A tryptophan on a loop near the N-terminus marked one edge of the binding site on the target, a bacterial cystatin domain protein. From there the site ran across a largely hydrophobic sheet to the C-terminal tail.

Target sequence: MSTHMVGGWSPFHELTEENKEVFAKGIEGLVGVKYSPLVVATQVVAGQNYAFFCNAEVVSPGAQPYPAMVHMFSDLDGNVGITHIERLDY

Starting nanobody sequence: EVQLVESGGGLVQPGGSLTLSCAASGFITLREFAAWYRQAPGKKRELVAYINSGEHIIYMKSVKGRFTISRDNAKNSVYLQMNSLRAEDTAVYYCAAYKWHNSVRYWGQGTLVTVSS

This is the structural model for those sequences.
Amino acid sequence: MSTHMVGGWSPFHELTEENKEVFAKGIEGLVGVKYSPLVVATQVVAGQNYAFFCNAEVVSPGAQPYPAMVHMFSDLDGNVGITHIERLDY
Amino acid sequence: EVQLVESGGGLVQPGGSLTLSCAASGFITLREFAAWYRQAPGKKRELVAYINSGEHIIYMKSVKGRFTISRDNAKNSVYLQMNSLRAEDTAVYYCAAYKWHNSVRYWGQGTLVTVSS
């Protein structure tokens, strides 16, 4: 471990391969909106918190894309869930 | 004191152009997430353009190709170049900074853009 960031959020950065796997797990089974993560920030807790800044597209013809922040938590066992989604189009 | 201050609004004819500016002071930063929103009379406030700390930009479809968001990190400022203006672009335009880790958005007071012949 090369950092001592405990309880602090990282700067936003491009997704690592691990971040992509976390996102895929957290979004699994969610329907109606396609979320495409653009950048992520992380925070070490008992597990890991994630804030994914995403492009969001409602799955319907002509839908307007909008920005959303998708918050996820990964526990120490690797279970991932969405904690909150904040739409940023209004 | 912490403020977002918009400027550059005014009256313009259809087809015209305007540049809006927004400057932040205090702890508010436009270097991470910044956006322009607008609110027409009797309408809900809507996103116009969003820019993140990378170079990822999102435009609403109605303005894509006509409006350009840009940022000057040294001046802690964000801009909206509006070209080919239409009557439906008439609104109060708001600059916003998004403090993502506690989901707080800071708003300016707005600048009025009127597109009328």
């Amino acid at each position: 471990m090369s950092t001592h960031m405990v309880g602090g959020w990282s700067p936003f950065h491009e997704l690592t391969e691990e971040n992509k796997e976390v996102f895929a797990k957290g979004i699994e089974g969610l329907v109606g909106v396609k979320y495409s993560p653009l950048v992520v920030a992380t925070q070490v807790v008992a597990g890991q918190n994630y804030a994914f800044f995403c492009n969001a597209e409602v799955v319907s013809p002509g839908a307007q894309p909008y920005p959303a922040m998708v918050h996820m938590f990964s526990d120490l066992d690797g279970n991932v869930g969405i904690t909150h989604i904040e739409r940023l189009d209004y | 004191e912490v403020q977002l201050v918009e400027s550059g609004g005014g009256l313009v004819q259809p087809g015209g152009s305007l540049t809006l500016s927004c400057a932040a002071s205090g702890f508010i930063t436009l270097r991470e997430f910044a956006a322009w929103y607008r609110q027409a009379p009797g309408k809900k406030r809507e996103l116009v353009a969003y820019i993140n700390s990378g170079e990822h930009i999102i435009y609403m479809k109605s303005v894509k190709g006509r409006f350009t968001i840009s940022r000057d990190n040294a001046k802690n400022s964000v801009y909206l170049q509006m070209n080919s203006l239409r009557a439906e672009d008439t609104a109060v335009y708001y600059c916003a900074a998004y403090k993502w880790h506690n989901s707080v958005r800071y708003w300016g007071q707005g600048t009025l853009v009127t597109v009328s012949s």

In the starting model, the binder's CDR3 reached that tryptophan, Trp9, its CDR2 lay over target Phe53, and its framework held the tail. All structures and effects on binding were computed predictions, not measurements. Each step altered the template, meaning the best design up to that point.

## Step 1: position 50

With leucine in place of Tyr50 in CDR2, predicted affinity increased. The tyrosine had rested against target Phe53, Pro67 and Leu88, and leucine kept Phe53 and Leu88. Elsewhere, binder Ile58 left target Asn55, and binder Met60 and Lys61 left target Gln64. These losses did not explain the gain, although an aliphatic side chain may have fitted this nonpolar patch more easily than a bulky phenol. The variant became the template.

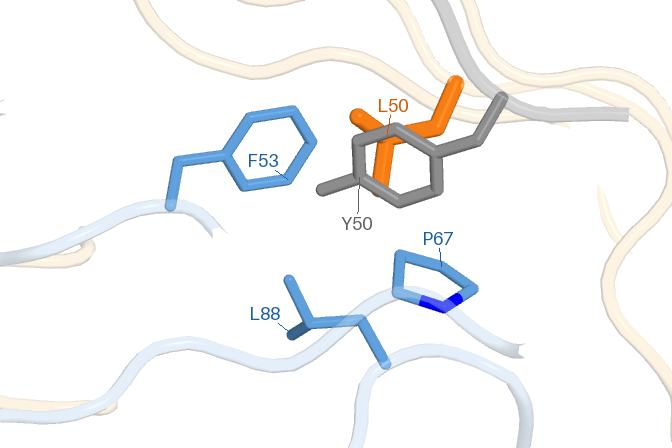
Leucine (orange) in place of Tyr50 (gray), with target Phe53, Pro67 and Leu88 in blue. Here and below, any dashes link polar atoms that lie close in one sampled model; the description keeps to bonds found in a majority of the models.

## Step 2: positions 98, 100, 101 and 103

CDR3 received arginine in place of Tyr98, lysine in place of Trp100, tryptophan in place of His101 and tyrosine in place of Ser103, and predicted affinity decreased sharply. Tyr98 and Ser103 had hydrogen-bonded to target Glu86, while Trp100 and His101 had met target Trp9. The variant could not be placed reliably and was dropped. Putting charges where aromatic rings had covered nonpolar surface was a plausible cause, but no single swap could be blamed.

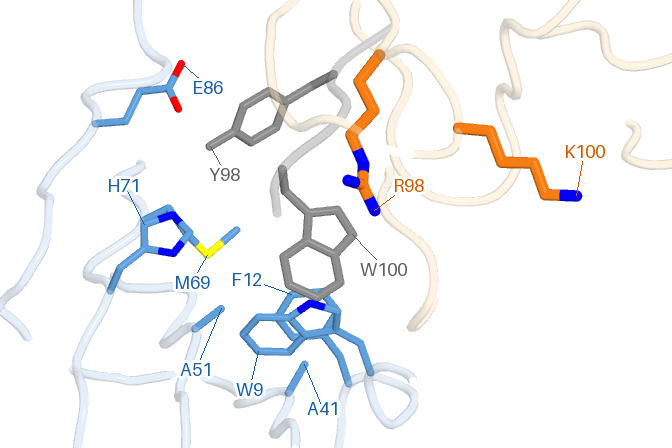
Lysine in place of Trp100 and arginine in place of Tyr98, laid onto the template's pose near target Trp9, Phe12 and Glu86.

## Step 3: position 100

Arginine in place of Trp100 came out behind in the prediction. The indole had contacted target Trp9, Phe12, Ala41, Ala51 and Met69, bridging loop and sheet. No dependable pose emerged with arginine, whose flexible, charged side chain was probably a poor match for that hydrophobic surface. Tryptophan stayed.

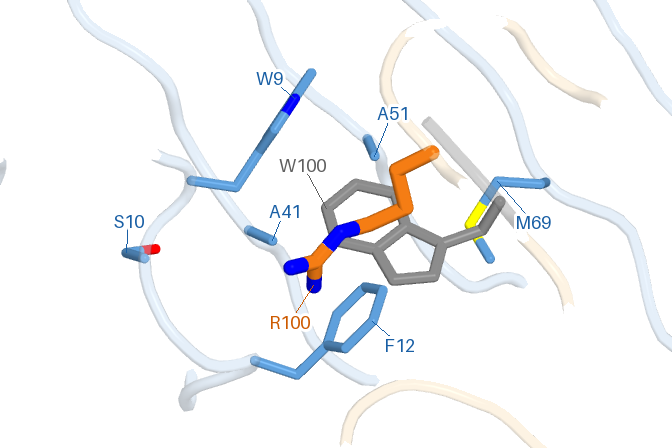
Arginine in place of Trp100, with target Trp9, Phe12, Ala41, Ala51 and Met69.

## Step 4: position 102

Serine in place of Asn102 left predicted affinity essentially unchanged. Neither residue made a lasting contact with the target from this CDR3 position, so exchanging small polar groups presumably mattered little. The template kept asparagine.

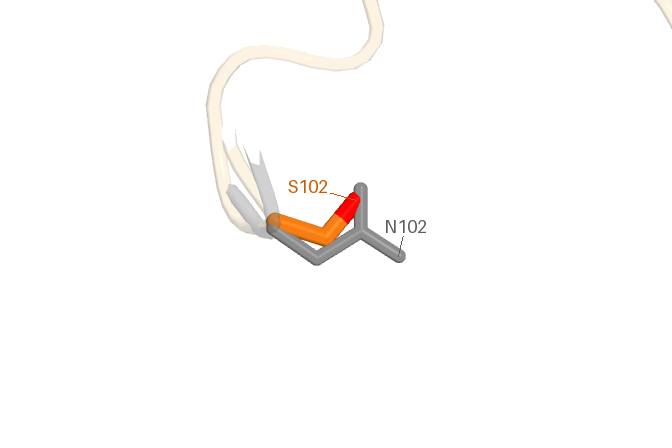
Serine in place of Asn102, with no target residue near enough to draw.

## Step 5: position 52

Alanine in place of Asn52 in CDR2 came out ahead in the prediction. The template's asparagine had only grazed target Val39 and Phe53, whereas alanine sat against Phe53. Binder Leu50 also reached target Pro67, binder Ile58 regained target Asn55, and binder His56 formed a hydrogen bond to target Glu14. Removing a polar amide from beside an aromatic ring may have let the whole loop settle. The swap was carried forward.

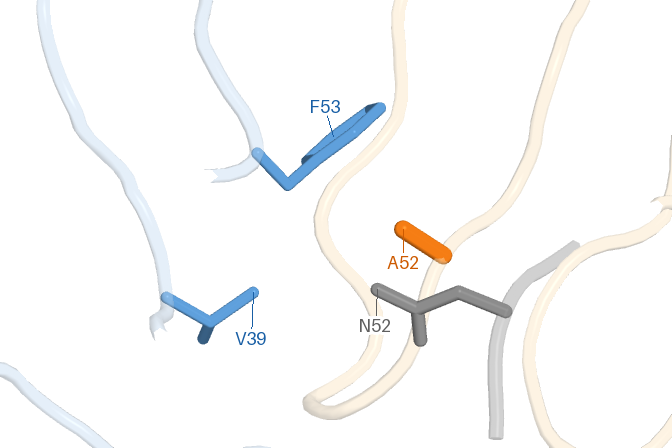
Alanine in place of Asn52, beside target Val39 and Phe53.

## Step 6: position 33

With leucine in place of Phe33 in CDR1, predicted affinity decreased steeply. The ring had nestled among target Phe12, Phe53 and Met69, and the variant had no trustworthy pose. In this template, the smaller leucine probably could not span those aromatic and sulfur-containing side chains. Phenylalanine was retained.

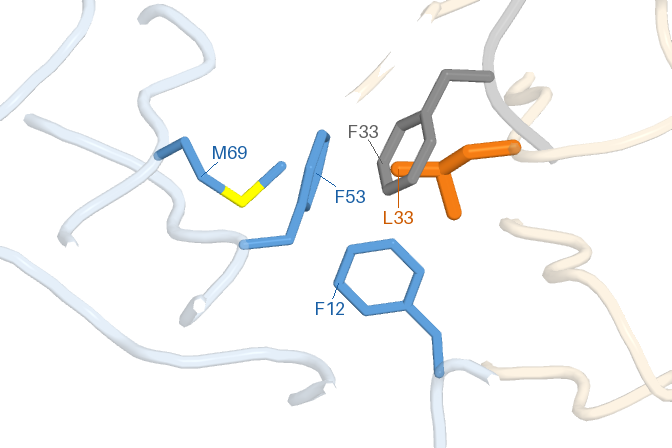
Leucine in place of Phe33, with target Phe12, Phe53 and Met69.

## Step 7: position 105

Phenylalanine in place of Arg105 in CDR3 put the design far behind in the prediction. Arginine had hydrogen-bonded to the backbone of Tyr90, the target's terminal residue. A phenyl ring could offer neither that bond nor a positive charge for the acidic tail, which may explain the loss, though the variant's placement was uncertain. The swap was discarded.

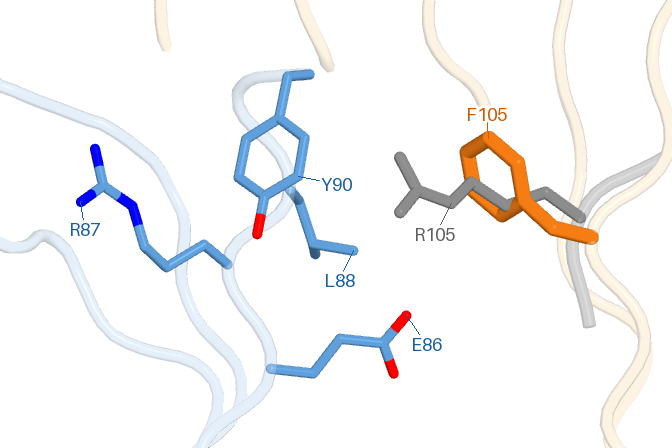
Phenylalanine in place of Arg105, laid onto the template's pose beside target Glu86, Arg87, Leu88 and Tyr90.

## Step 8: position 103

Histidine in place of Ser103 in CDR3 came out about level in the prediction. It preserved the hydrogen bond to target Glu86 and added contacts with target His71 and His84. Binder Tyr98 gained target Met69, while binder Ile58 lost target Asn55. The broader contact brought no clear predicted benefit, and serine remained.

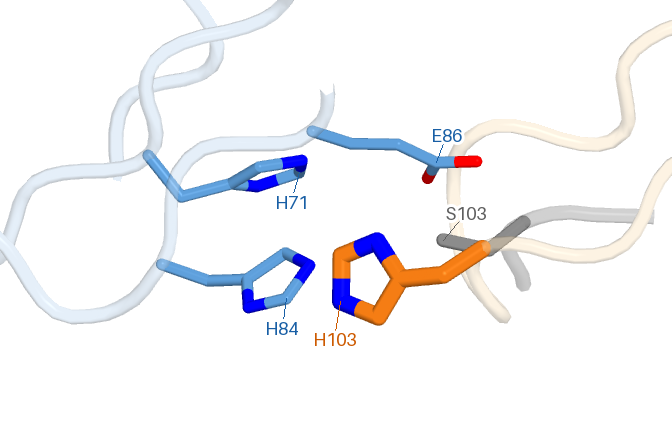
Histidine in place of Ser103, with target His71, His84 and Glu86.

## Step 9: position 50

Isoleucine in place of Leu50 increased predicted affinity. It kept leucine's contacts with target Phe53 and Pro67 but not Leu88, and binder Lys61 lost a hydrogen bond to the backbone of target Gly62. The contacts did not account for the improvement; the stiffer, beta-branched side chain may have suited this part of CDR2. Isoleucine entered the template.

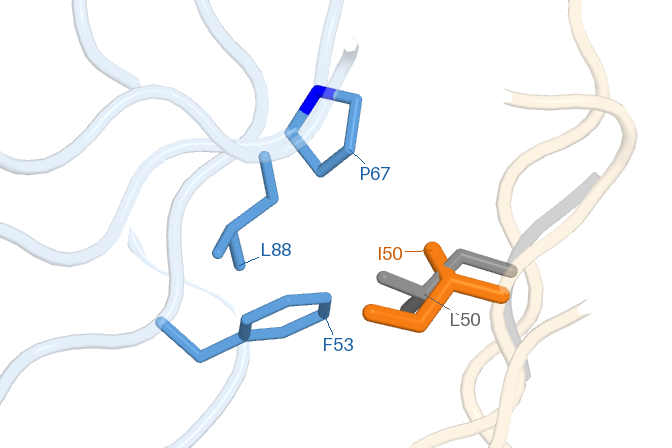
Isoleucine in place of Leu50, with target Phe53, Pro67 and Leu88.

## Step 10: positions 32, 52, 98 and 100

A variant with proline in place of Glu32, tyrosine in place of Ala52, isoleucine in place of Tyr98 and tyrosine in place of Trp100 came out behind in the prediction. In CDR1, Pro32 met target Phe12 where glutamate had had no steady partner. Tyr52 traded target Phe53 for Val39 and Phe12, hydrogen-bonding to the latter's backbone.

In CDR3, however, Ile98 lost the hydrogen bond to target Glu86 and the contact with Leu88, and Tyr100 merely brushed target Phe12 and Met69. These losses appeared to outweigh the gains, although the swaps were not tested separately. None was kept.

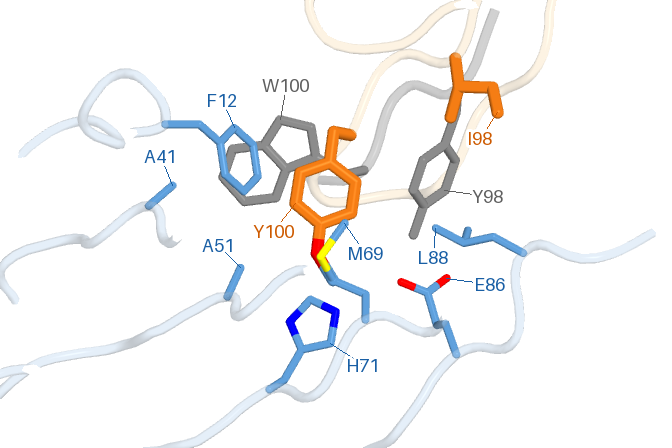
Tyrosine in place of Trp100 and isoleucine in place of Tyr98, with target Phe12, Met69, Glu86 and Leu88.

## Step 11: position 100

Arginine in place of Trp100, now on the updated template, decreased predicted affinity greatly. This time arginine lay along target Trp9, Ser10 and Phe12 and hydrogen-bonded to the backbone of Trp9 and Ser10. The indole's contacts with target Ala41 and Ala51 disappeared, as did a backbone hydrogen bond from binder Lys61 to target Gln64. Polar bonds to the loop seemingly could not replace hydrophobic cover of the sheet. The template stood.

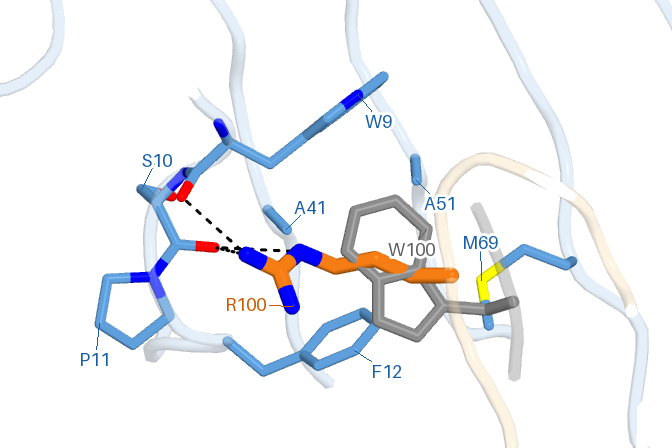
Arginine in place of Trp100, with target Trp9, Ser10, Phe12, Ala41 and Ala51.

## Step 12: position 100

Leucine in place of Trp100 came out far behind in the prediction. It still touched target Trp9 and Phe12 but fell short of Ala41 and Ala51. Binder Ser53 and Tyr98 gained hydrogen bonds to the target's Phe12 backbone and His71, respectively, while binder Ala52, His56 and Ile58 parted from target Phe53, Glu14 and Asn55. Hydrophobicity alone was apparently insufficient on this template, where the smaller residue also unsettled CDR2. The variant was set aside.

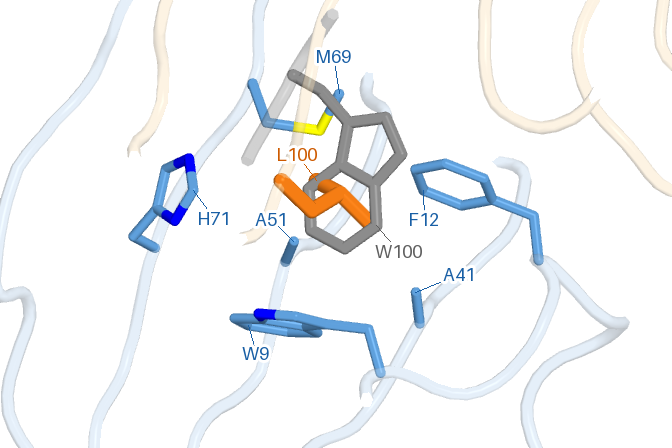
Leucine in place of Trp100, with target Trp9, Phe12, Ala41, Ala51 and His71.

## Step 13: position 50

With valine in place of Ile50, predicted affinity decreased. Both residues contacted target Phe53 and Pro67, so the partners gave no explanation. Valine, one carbon smaller, perhaps filled the space less completely. Isoleucine stayed.

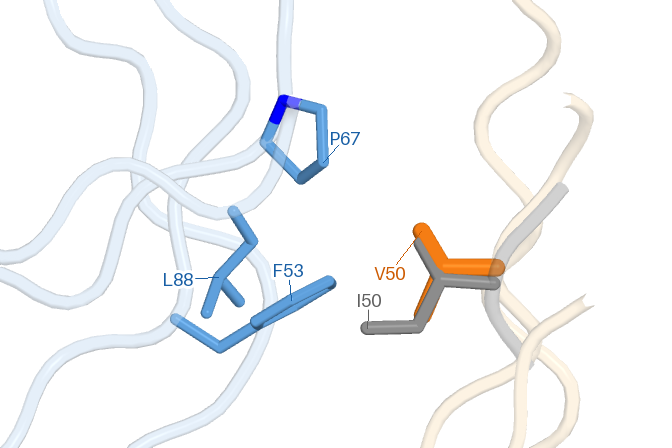
Valine in place of Ile50, with target Phe53, Pro67 and Leu88.

## Step 14: positions 33, 52, 56 and 105

Tryptophan in place of Phe33, asparagine in place of Ala52, and valine in place of both His56 and Arg105 together decreased predicted affinity sharply. In the template, Phe33 and Ala52 had met target Phe53, His56 had bonded to target Glu14, and Arg105 had formed a salt bridge with target Glu86 besides its bond to the tail. The variant lacked a credible pose and was dropped. Earlier steps made the returning asparagine and the missing arginine likely contributors, but their shares were unknown.

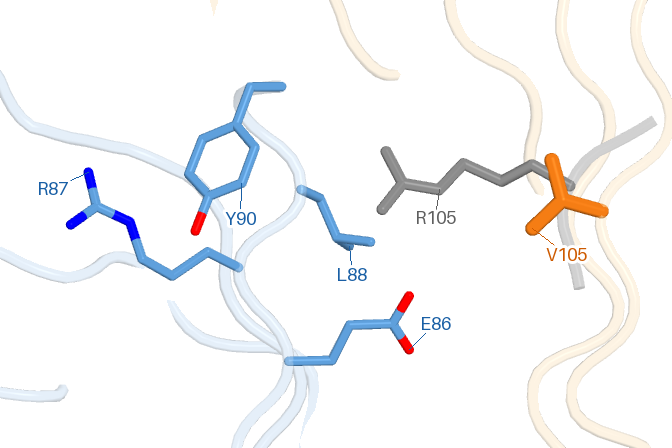
Valine in place of Arg105, laid onto the template's pose near target Glu86, Arg87, Leu88 and Tyr90.

## Step 15: position 33

Serine in place of Phe33 fell far behind in the prediction. The binder's position on the target became uncertain, and a small hydroxyl side chain was unlikely to cover target Phe12, Phe53 and Met69 as the ring had. The template was unchanged.

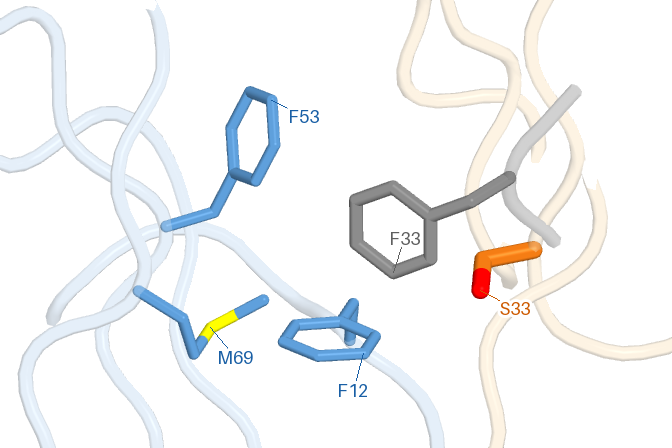
Serine in place of Phe33, with target Phe12, Phe53 and Met69.

## Step 16: positions 33, 52, 56 and 100

Leucine in place of each of Phe33, Ala52 and Trp100, with tyrosine in place of His56, came out ahead in the prediction. Leu33 only skimmed target Met69 and Leu88, and Leu100 retained just target Trp9 and Phe12. In CDR2, however, Leu52 bridged target Phe12 and Phe53, while Tyr56 gave up the bond to target Glu14 and covered Phe53 as well as Leu38 and Val39. Binder Ser53 met target Pro11 and bonded to the Phe12 backbone, and binder Ile50 reached target Leu88. Contacts with target Asn55 and Gln64 were lost.

Leucine at 33 or 100 had been very costly alone. The larger CDR2 residues may have taken over packing that the two aromatics gave up, although no swap could be credited individually. All four were kept.

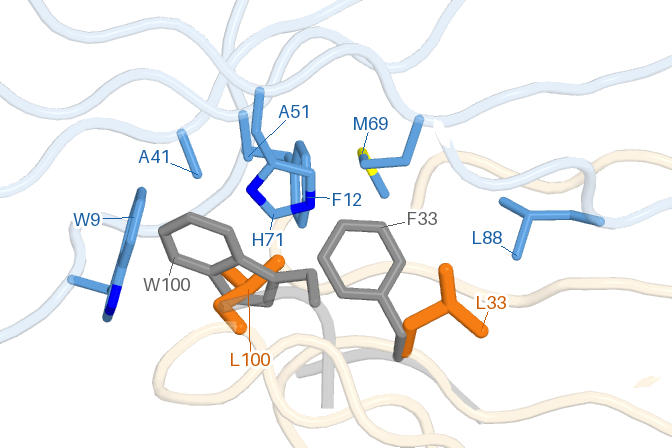
Leucine in place of both Trp100 and Phe33, with the old binder laid onto the new pose near target Trp9, Phe12, Met69 and Leu88.

## What the predictions favored

The step 16 design was the best overall, with a confidently modelled interface and predicted affinity far above that of the start.

Final sequence: EVQLVESGGGLVQPGGSLTLSCAASGFITLRELAAWYRQAPGKKRELVAIILSGEYIIYMKSVKGRFTISRDNAKNSVYLQMNSLRAEDTAVYYCAAYKLHNSVRYWGQGTLVTVSS

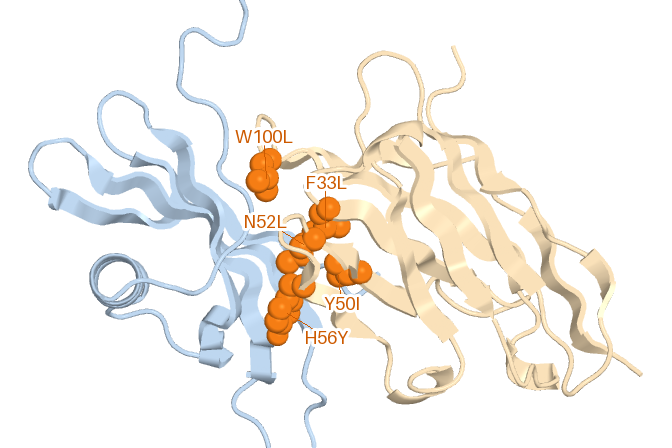
The final complex, with the target in pale blue, the binder in pale orange and side chains that differ from the start as orange spheres.

The predictions favored hydrophobic cover of target Phe12, Phe53 and their neighbours. At binder position 50, isoleucine did best, ahead of leucine, valine and tyrosine. At 52, alanine was preferred to asparagine. Binder Phe33 and Trp100 tolerated none of the single swaps tried, yet leucines at both were favored alongside Leu52 and Tyr56, suggesting that these positions are best chosen as a set.

Toward the target's C-terminus, the favored designs kept polar anchors. In the final model, binder Arg105 paired with target Glu86 and nearby backbone, while binder Tyr98 and Ser103 hydrogen-bonded to target His71 and His84. Framework Tyr37 and Leu47, never varied, held the tail's backbone. Serine at binder position 102 and histidine at 103 were neutral. The predictions disfavored a positive charge at 100, a small polar residue at 33, a hydrophobic replacement for Arg105, and shrinking Phe33 or Trp100 in isolation.